The target was a DUF5055 domain-containing protein from Catenibacterium, possibly a single domain of it.

Target sequence: MEKTNSTTIKFAYEGKNYELGYTREIVGKMVGEGFEIEKAAKNPLDAIYELFINSFEMNHQDTDIDTREKILKNLGNKEHLFAVLVEMFSEPIEFLGEPEKNAIEWTV

Starting antibody Fv, numbered sequentially along each chain: VH: EVQLVQSGAEVKKPGESLKISCKGSGYNFTHHFMGWVRQMPGKGLEWMGIIFPQISHARYSPSFQGQVTISADKSISTAYLQWSSLKASDTAMYYCARANLLTISLDFWGQGTLVTVSS VL: DIVMTQSPDSLAVSLGERATINCKSSQSLYSSLFEKSGLAWYQQKPGQPPKLLIYWGSTRASGVPDRFSGSGSGTDFTLTISSLQAEDVAVYYCQQSYNTSITFGQGTKVEIK

A model of the two together, with the target as the first chain:
Amino acid sequence: MEKTNSTTIKFAYEGKNYELGYTREIVGKMVGEGFEIEKAAKNPLDAIYELFINSFEMNHQDTDIDTREKILKNLGNKEHLFAVLVEMFSEPIEFLGEPEKNAIEWTV
Amino acid sequence: EVQLVQSGAEVKKPGESLKISCKGSGYNFTHHFMGWVRQMPGKGLEWMGIIFPQISHARYSPSFQGQVTISADKSISTAYLQWSSLKASDTAMYYCARANLLTISLDFWGQGTLVTVSS
Amino acid sequence: DIVMTQSPDSLAVSLGERATINCKSSQSLYSSLFEKSGLAWYQQKPGQPPKLLIYWGSTRASGVPDRFSGSGSGTDFTLTISSLQAEDVAVYYCQQSYNTSITFGQGTKVEIK
Repeated sequence: MEKTNSTTIKFAYEGKNYELGYTREIVGKMVGEGFEIEKAAKNPLDAIYELFINSFEMNHQDTDIDTREKILKNLGNKEHLFAVLVEMFSEPIEFLGEPEKNAIEWTV
Repeated sequence: EVQLVQSGAEVKKPGESLKISCKGSGYNFTHHFMGWVRQMPGKGLEWMGIIFPQISHARYSPSFQGQVTISADKSISTAYLQWSSLKASDTAMYYCARANLLTISLDFWGQGTLVTVSS
Repeated sequence: DIVMTQSPDSLAVSLGERATINCKSSQSLYSSLFEKSGLAWYQQKPGQPPKLLIYWGSTRASGVPDRFSGSGSGTDFTLTISSLQAEDVAVYYCQQSYNTSITFGQGTKVEIK
């Protein structure tokens, strides 16, 4: 079924399986609370934290903040993790991007 | 292997436009920052600005804001530095450098593009 | 912008002797999240692009000889070359890597005495 073809991050930790990702609703809530993706280019260390913590909201709303932080501390390859989180955050709103060619012209 | 290959040396006159390039290979271009560094003859390193190609967002040092444009074309893994109107004081070596997203260290550098601006 | 100040501006050291370069930032570069300071060191030999030596204050980049070490935290940092070799003649730069408003120190020229 074509529900969403979003990239997710999957791992096991302390006997539980995790699948992290974003929905349009999660992205909308983060933006409504003041998150800007440009923060990834301005303050990367703050941005990776906010992106990671909120990626649990897709499937793991019950996981408390302390556990999310503990997992972040223990995940390897955080540079790659950051790049993937930025990509995942952007996927639900890609339709807002500028078309690269064959743009539909419109008027008021 | 990671490589950053810059376009060749340029000899220009004041008032001319210029766009130099930096092509990255051997890595995922959109998963790193790309920065530009100026080095005037006999001088130190000057940060010009950075682009995050994944989100098409550039940030500039205050000294270069409004003086240059930094851009990228993700489809060909290439970053650009451009001037609309060169000055003699733009004579310098220009390096591109890849920056790690978290350490923000410049782990790979291009070979440099020498730009000479004289009448 | 975070101002990076290096000392000395130049340094002459005999082969095999220790070279010490200092770098001071105008504000703390410490990240509590990573428990590291956002500070990098570069080497630039004549006619070559810069090369990363040290990142996060004290971590050597791949392929950098053990004689290069970084130390310090917060606002005060040191690059040490424990036994200077002829090929270490270069200009050395520190860089704040705390955020993407990158700034460099003015550089320290190291020469053989």

All structures and binding effects reported here, however plausible, were computed rather than measured.

In the first step, heavy-chain I55F was predicted to lower affinity sharply. Ile55, in CDR-H2, had rested against the target's Ile37. The variant could not be placed reliably on the target, so a poor fit of the larger, rigid ring remained only a possible explanation.

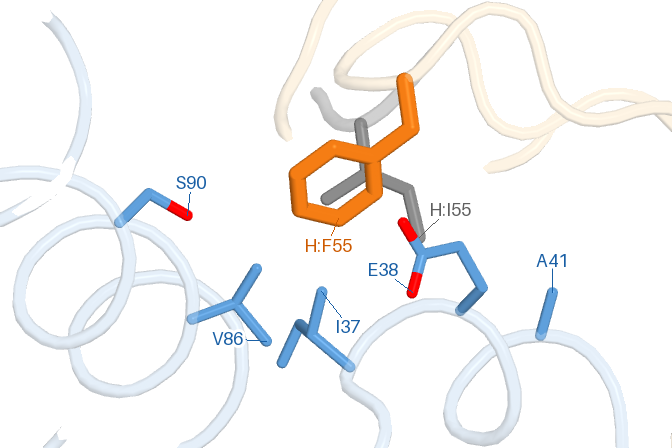
Heavy-chain I55F near the target's Ile37, Ala41 and Val86, with the old side chain gray, the new one orange and target residues blue. These views use one predicted model apiece and draw its polar contacts as dashes; the discussion ignores those that don't recur across predictions.

Taken alone, heavy-chain F52L was expected to bind less tightly than the running best. Phe52, in CDR-H2, had covered the target's Ala40, Ala41 and Val86, whereas leucine reached only the alanines. Light-chain Leu33 gained contact with target Leu72, and light-chain Glu35 formed a salt bridge with target Lys73, but these apparently did not make up for the reduced nonpolar coverage.

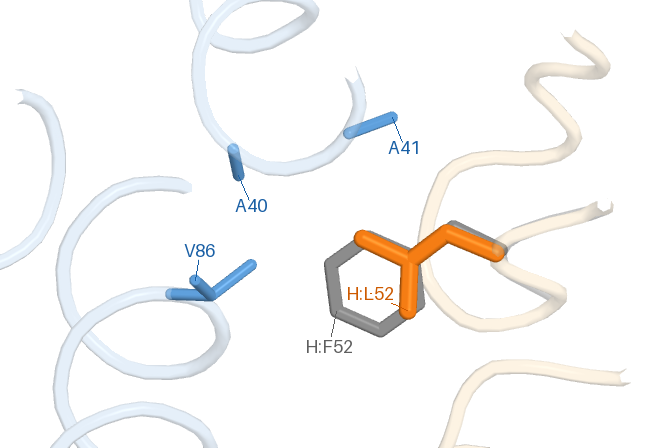
Heavy-chain F52L beside the target's Ala40, Ala41 and Val86.

For predicted binding, heavy-chain R59Y/L101I/T103V with light-chain T100N was very harmful. Heavy-chain Arg59 had lain against the target's Ala41 and Lys42, Leu101 against its Phe82 and Ala83, and Thr103 had grazed its Glu79. Light-chain Thr100 had hydrogen-bonded to the target backbone at Ala41 and Lys42. No dependable model of the complex emerged, and no single change could be blamed.

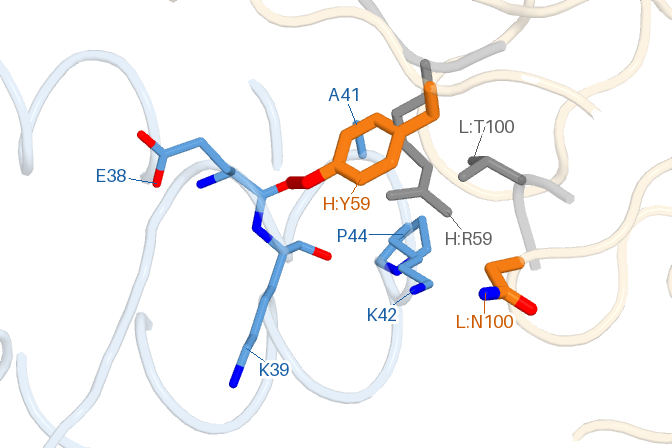
Heavy-chain R59Y and light-chain T100N near the target's Ala41, Lys42 and Pro44.

The computed consequence of light-chain T100Q alone was a large loss. Besides its hydrogen bonds, Thr100 in CDR-L3 had packed against the target's Pro44. The variant's binding position was uncertain, but a short, branched side chain may be needed to hold a polar group against the target backbone while meeting the proline.

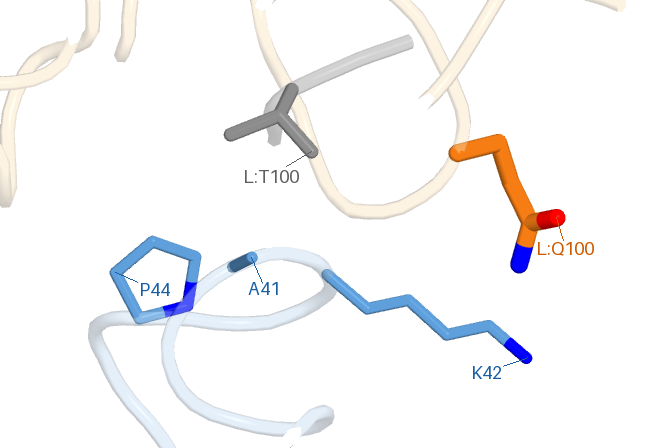
Light-chain T100Q, laid onto the earlier design's pose, with the target's Ala41, Lys42 and Pro44.

The modelled verdict on heavy-chain Q54L was a gain, and it became the running best. Gln54, in CDR-H2, had hydrogen-bonded to the backbone of target Ala83 and touched target Val86 and Glu87. Leucine gave up the bond and nestled against all these residues. Covering this partly nonpolar helix surface was probably worth more than a hydrogen bond that competed with water.

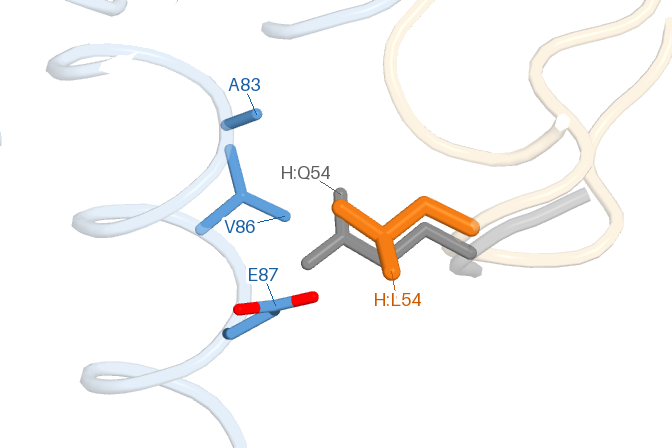
Heavy-chain Q54L beside the target's Ala83, Val86 and Glu87.

With heavy-chain N100P added, predicted affinity rose again, and the change was kept. Like asparagine, proline touched the target's Glu79, but the next CDR-H3 residues, Leu101, Leu102 and Thr103, now made backbone hydrogen bonds to that glutamate. Proline restricts backbone rotation and may have held the loop in a shape suited to the carboxylate. Heavy-chain Leu102 lost contact with target Leu45, and Ile104 loosened from target Pro44.

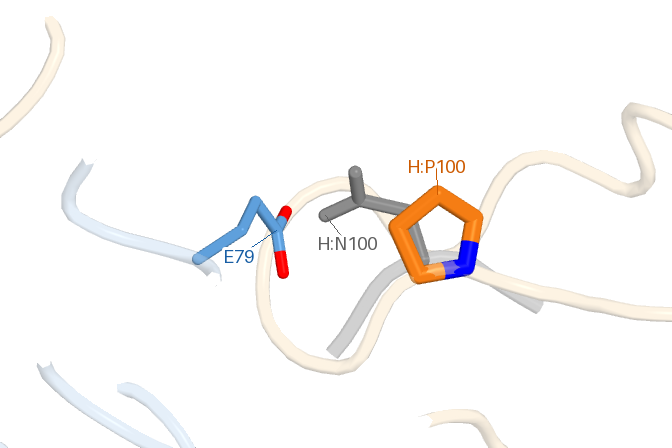
Heavy-chain N100P beside the target's Glu79.

On its own, heavy-chain L106F was expected to bind about as tightly as the running best and was not retained. Neither side chain at this CDR-H3 position made lasting contact with the target, consistent with the lack of effect.

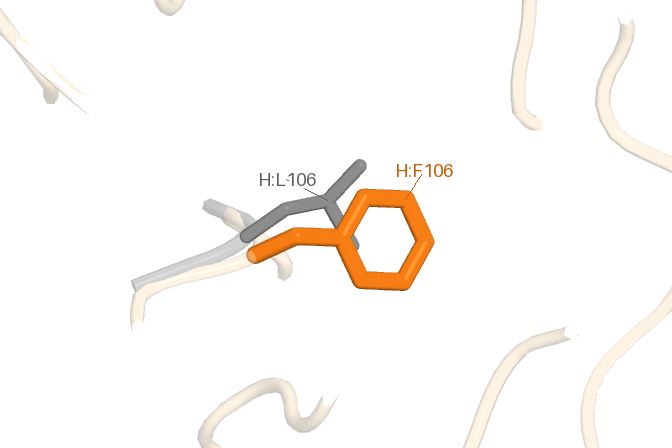
Heavy-chain L106F, with no target residue close enough to be drawn.

Heavy-chain F52R was highly detrimental to modelled binding. Arginine kept contact with the target's Ala40 and Val86, reached its Phe82 and hydrogen-bonded to the Ala40 backbone, but lost Ala41. Burying a charge among nonpolar residues probably cost more than the bond returned. As with leucine earlier, part of the patch covered by phenylalanine was given up.

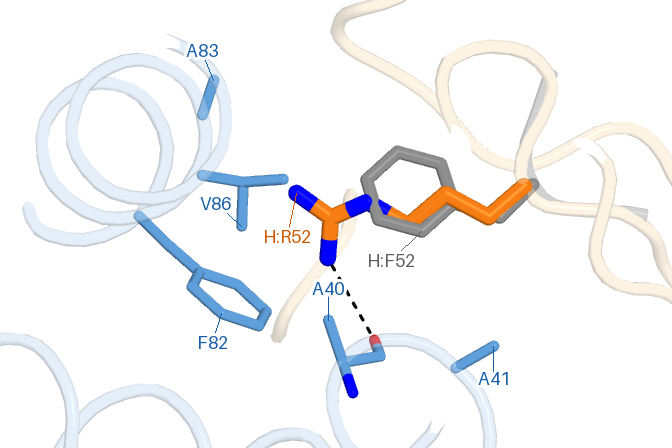
Heavy-chain F52R among the target's Ala40, Ala41, Phe82 and Val86.

Heavy-chain F33V brought a large predicted loss. Phe33, in CDR-H1, had lain against the target's Ala41 and Pro44, while valine made no persistent contact. Aromatic rings pack well on proline, and valine was presumably too short to reach it.

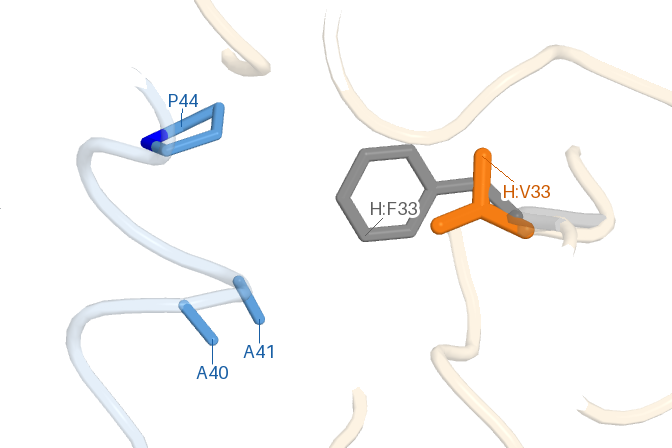
Heavy-chain F33V near the target's Ala40, Ala41 and Pro44.

For heavy-chain I104M/L106F with light-chain G57A/S97A, the computed verdict was a gain, and the whole set entered the running best. Ile104, in CDR-H3, had only brushed the target's Pro44, whereas the longer, flexible methionine settled against Pro44 and Leu45. The other changed residues made no stable target contact. Heavy-chain Leu102 and light-chain Trp56 also gained contact with target Leu45, and light-chain Phe34 with target Ile48, although some contacts lapsed, including the salt bridge to target Lys73. Fuller packing around Leu45 was a plausible cause, but Met104 was never tested alone.

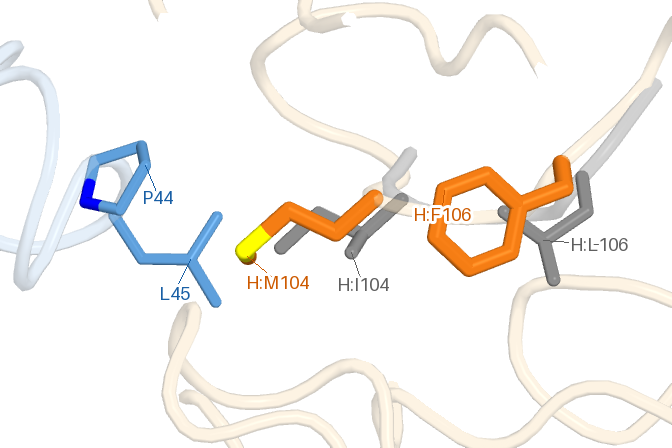
Heavy-chain I104M/L106F with the target's Pro44 and Leu45.

When the binder carried heavy-chain F33L/T103I with light-chain S31N/T100D, its predicted affinity fell steeply. Heavy-chain Leu33 lost the target's Ala41 and Pro44. Light-chain Asp100 lost the hydrogen bonds to the target backbone and barely reached Lys42; a carboxylate cannot donate to backbone carbonyls as a hydroxyl can. Heavy-chain Ile103 kept its backbone bond to target Glu79, and light-chain position 31 still only grazed target Leu45. Earlier single changes made positions 33 and 100 the likeliest causes, without isolating either.

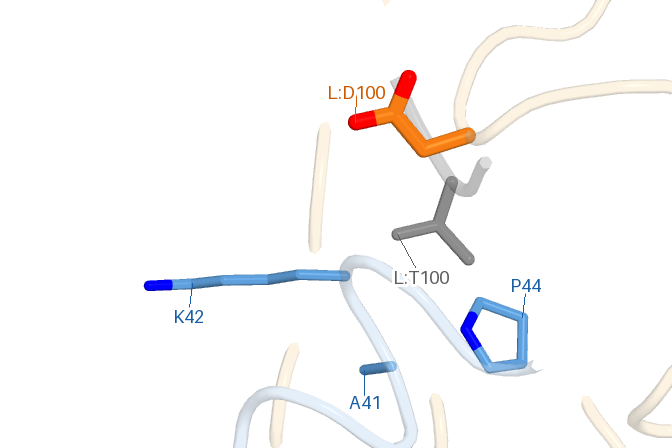
Light-chain T100D near the target's Ala41, Lys42 and Pro44.

The variant combining heavy-chain R59D/L102W with light-chain L33V/Y98V was expected to bind far less tightly than the running best. Heavy-chain Leu102 had sat among the target's Pro44, Leu45, Ile48, Lys78, Glu79 and Phe82. Tryptophan, perhaps too bulky, lost Pro44, Leu45 and Ile48, and the backbone bonds from heavy-chain positions 101 and 102 to Glu79 disappeared. Light-chain Val33 kept target Tyr49 but lost Leu72, and Val98 lost a marginal contact with target Leu45. Heavy-chain Asp59 formed a salt bridge with target Lys42, which did not rescue the set. Individual contributions remained unresolved.

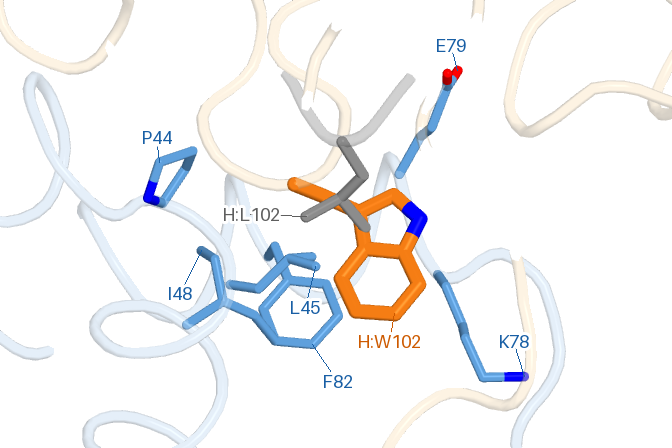
Heavy-chain L102W with the target's Pro44, Leu45, Ile48, Glu79 and Phe82.

Heavy-chain I55Y was harmful to predicted binding. Tyrosine kept the contact with the target's Ile37, added Val86, and hydrogen-bonded to the Val86 backbone and Ser90. These additions did not explain the decline, though neighboring heavy-chain Phe52 lost contact with target Ala40. Together with I55F, the result suggested that an aromatic ring crowded this part of CDR-H2.

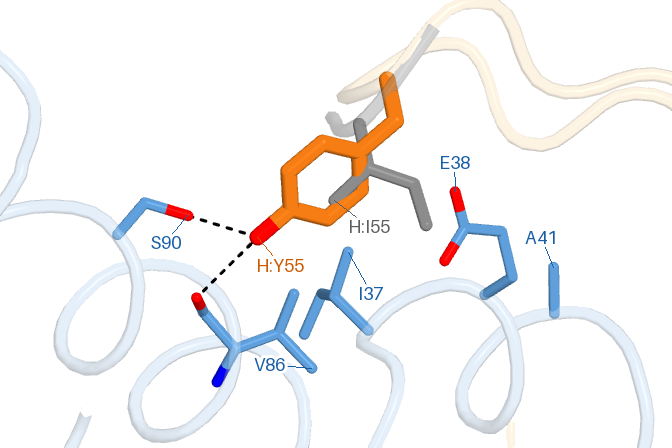
Heavy-chain I55Y near the target's Ile37, Val86 and Ser90.

Heavy-chain T103S made essentially no difference to computed binding and was not kept. Both residues bonded to the target's Glu79 through their backbone, so the threonine methyl group was probably dispensable.

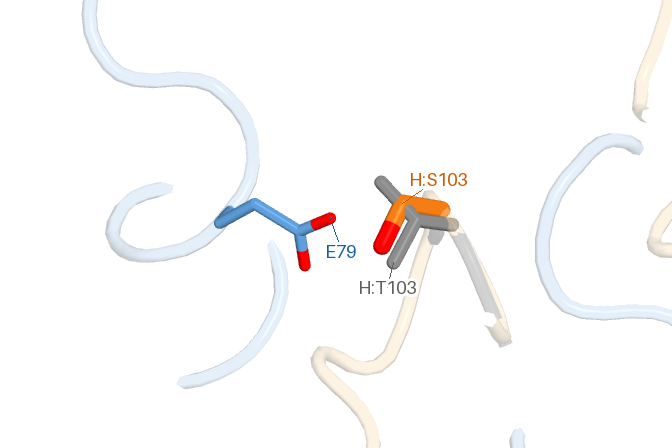
Heavy-chain T103S beside the target's Glu79.

The predicted verdict on light-chain N99D was neutral, leaving the running best unchanged. Both side chains in CDR-L3 merely skimmed the target's Lys42 and Asn43, and the added charge formed no salt bridge with the lysine. A new hydrogen bond from heavy-chain Arg59 to the target's Lys42 backbone brought no evident benefit.

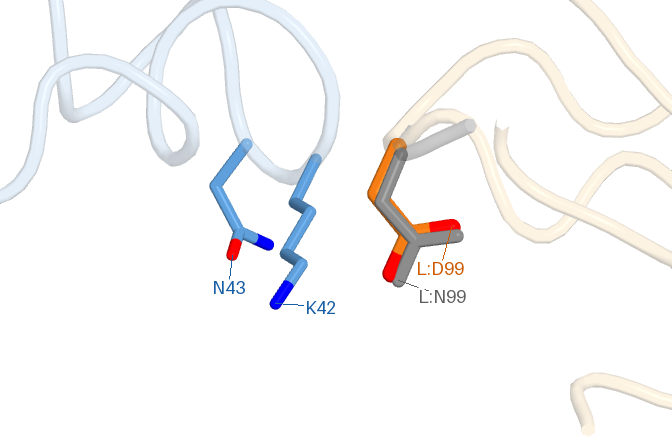
Light-chain N99D near the target's Lys42 and Asn43.

With light-chain F34Y, modelled affinity fell. Phe34, in CDR-L1, had contacted the target's Leu45, Ile48 and Lys78, and tyrosine lost Ile48. Its hydroxyl found no hydrogen-bond partner on the target and may have kept the ring from seating in this nonpolar patch.

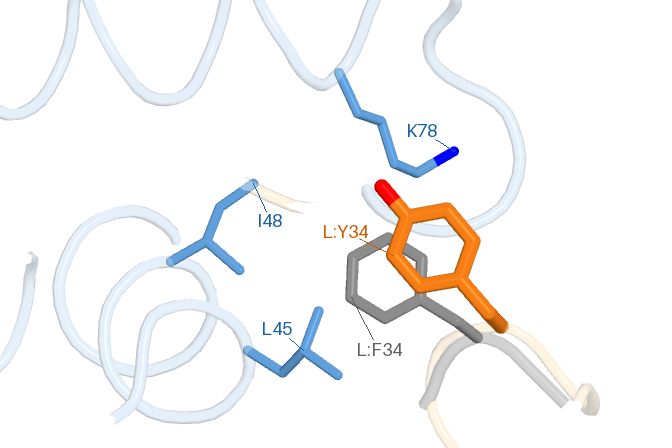
Light-chain F34Y beside the target's Leu45, Ile48 and Lys78.

Taken alone, heavy-chain F33K was predicted to bind much less tightly than the running best. Lysine made only glancing contact with the target's Ala40, Ala41 and Pro44. Heavy-chain Phe52 also lost target Val86, and Met104 lost target Pro44 and Leu45. Like valine and leucine, lysine failed to reproduce the ring's packing, which may also have supported neighboring binder residues.

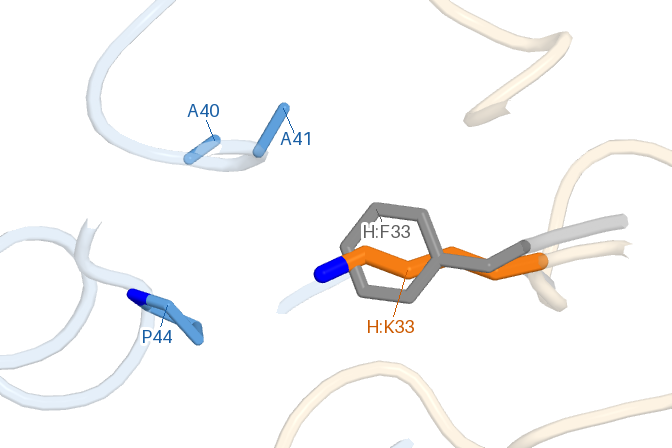
Heavy-chain F33K near the target's Ala40, Ala41 and Pro44.

The best design overall carried heavy-chain Q54L/N100P/I104M/L106F and light-chain G57A/S97A. Its interface was modelled with confidence, and it was predicted to bind far better than the starting antibody.

Final sequence: VH: EVQLVQSGAEVKKPGESLKISCKGSGYNFTHHFMGWVRQMPGKGLEWMGIIFPLISHARYSPSFQGQVTISADKSISTAYLQWSSLKASDTAMYYCARAPLLTMSFDFWGQGTLVTVSS VL: DIVMTQSPDSLAVSLGERATINCKSSQSLYSSLFEKSGLAWYQQKPGQPPKLLIYWASTRASGVPDRFSGSGSGTDFTLTISSLQAEDVAVYYCQQAYNTSITFGQGTKVEIK

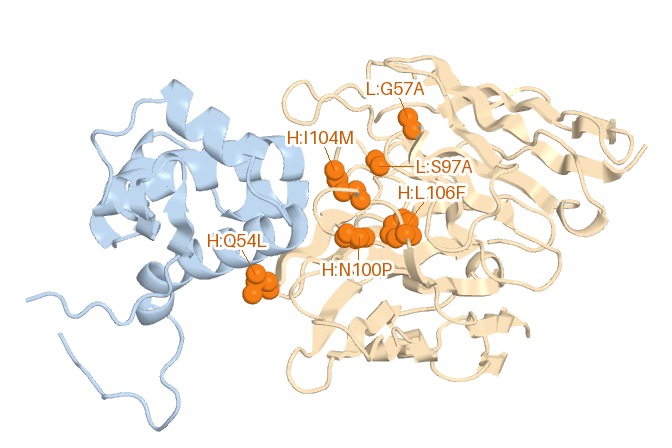
The final complex, with the target pale blue, the binder pale orange and side chains that differ from the start shown as orange spheres.

The predictions favored close nonpolar packing on the target's helices. Heavy-chain positions 33 and 52 preferred phenylalanine, over the target's Ala41 and Pro44 and its Ala40, Ala41 and Val86, respectively. Aliphatic side chains suited heavy-chain positions 54 and 55, with leucine against target Val86 and Glu87 and isoleucine against target Ile37. The patch around the target's Leu45 and Ile48 was best covered by light-chain Phe34 together with heavy-chain Leu102 and Met104, although the latter two were varied only in combinations.

The favored polar contacts involved backbone on one side: CDR-H3 backbone bonded to target Glu79 following heavy-chain Pro100, and light-chain Thr100 bonded to the target backbone at Ala41 and Lys42. Heavy-chain positions 103 and 106 and light-chain position 99 tolerated the conservative single changes tried. The predictions argued against smaller or charged residues at heavy-chain 33 and 52, aromatic rings at heavy-chain 55, a hydroxyl on light-chain Phe34 and replacement of light-chain Thr100. Extra hydrogen bonds or salt bridges did not compensate when nonpolar packing was lost.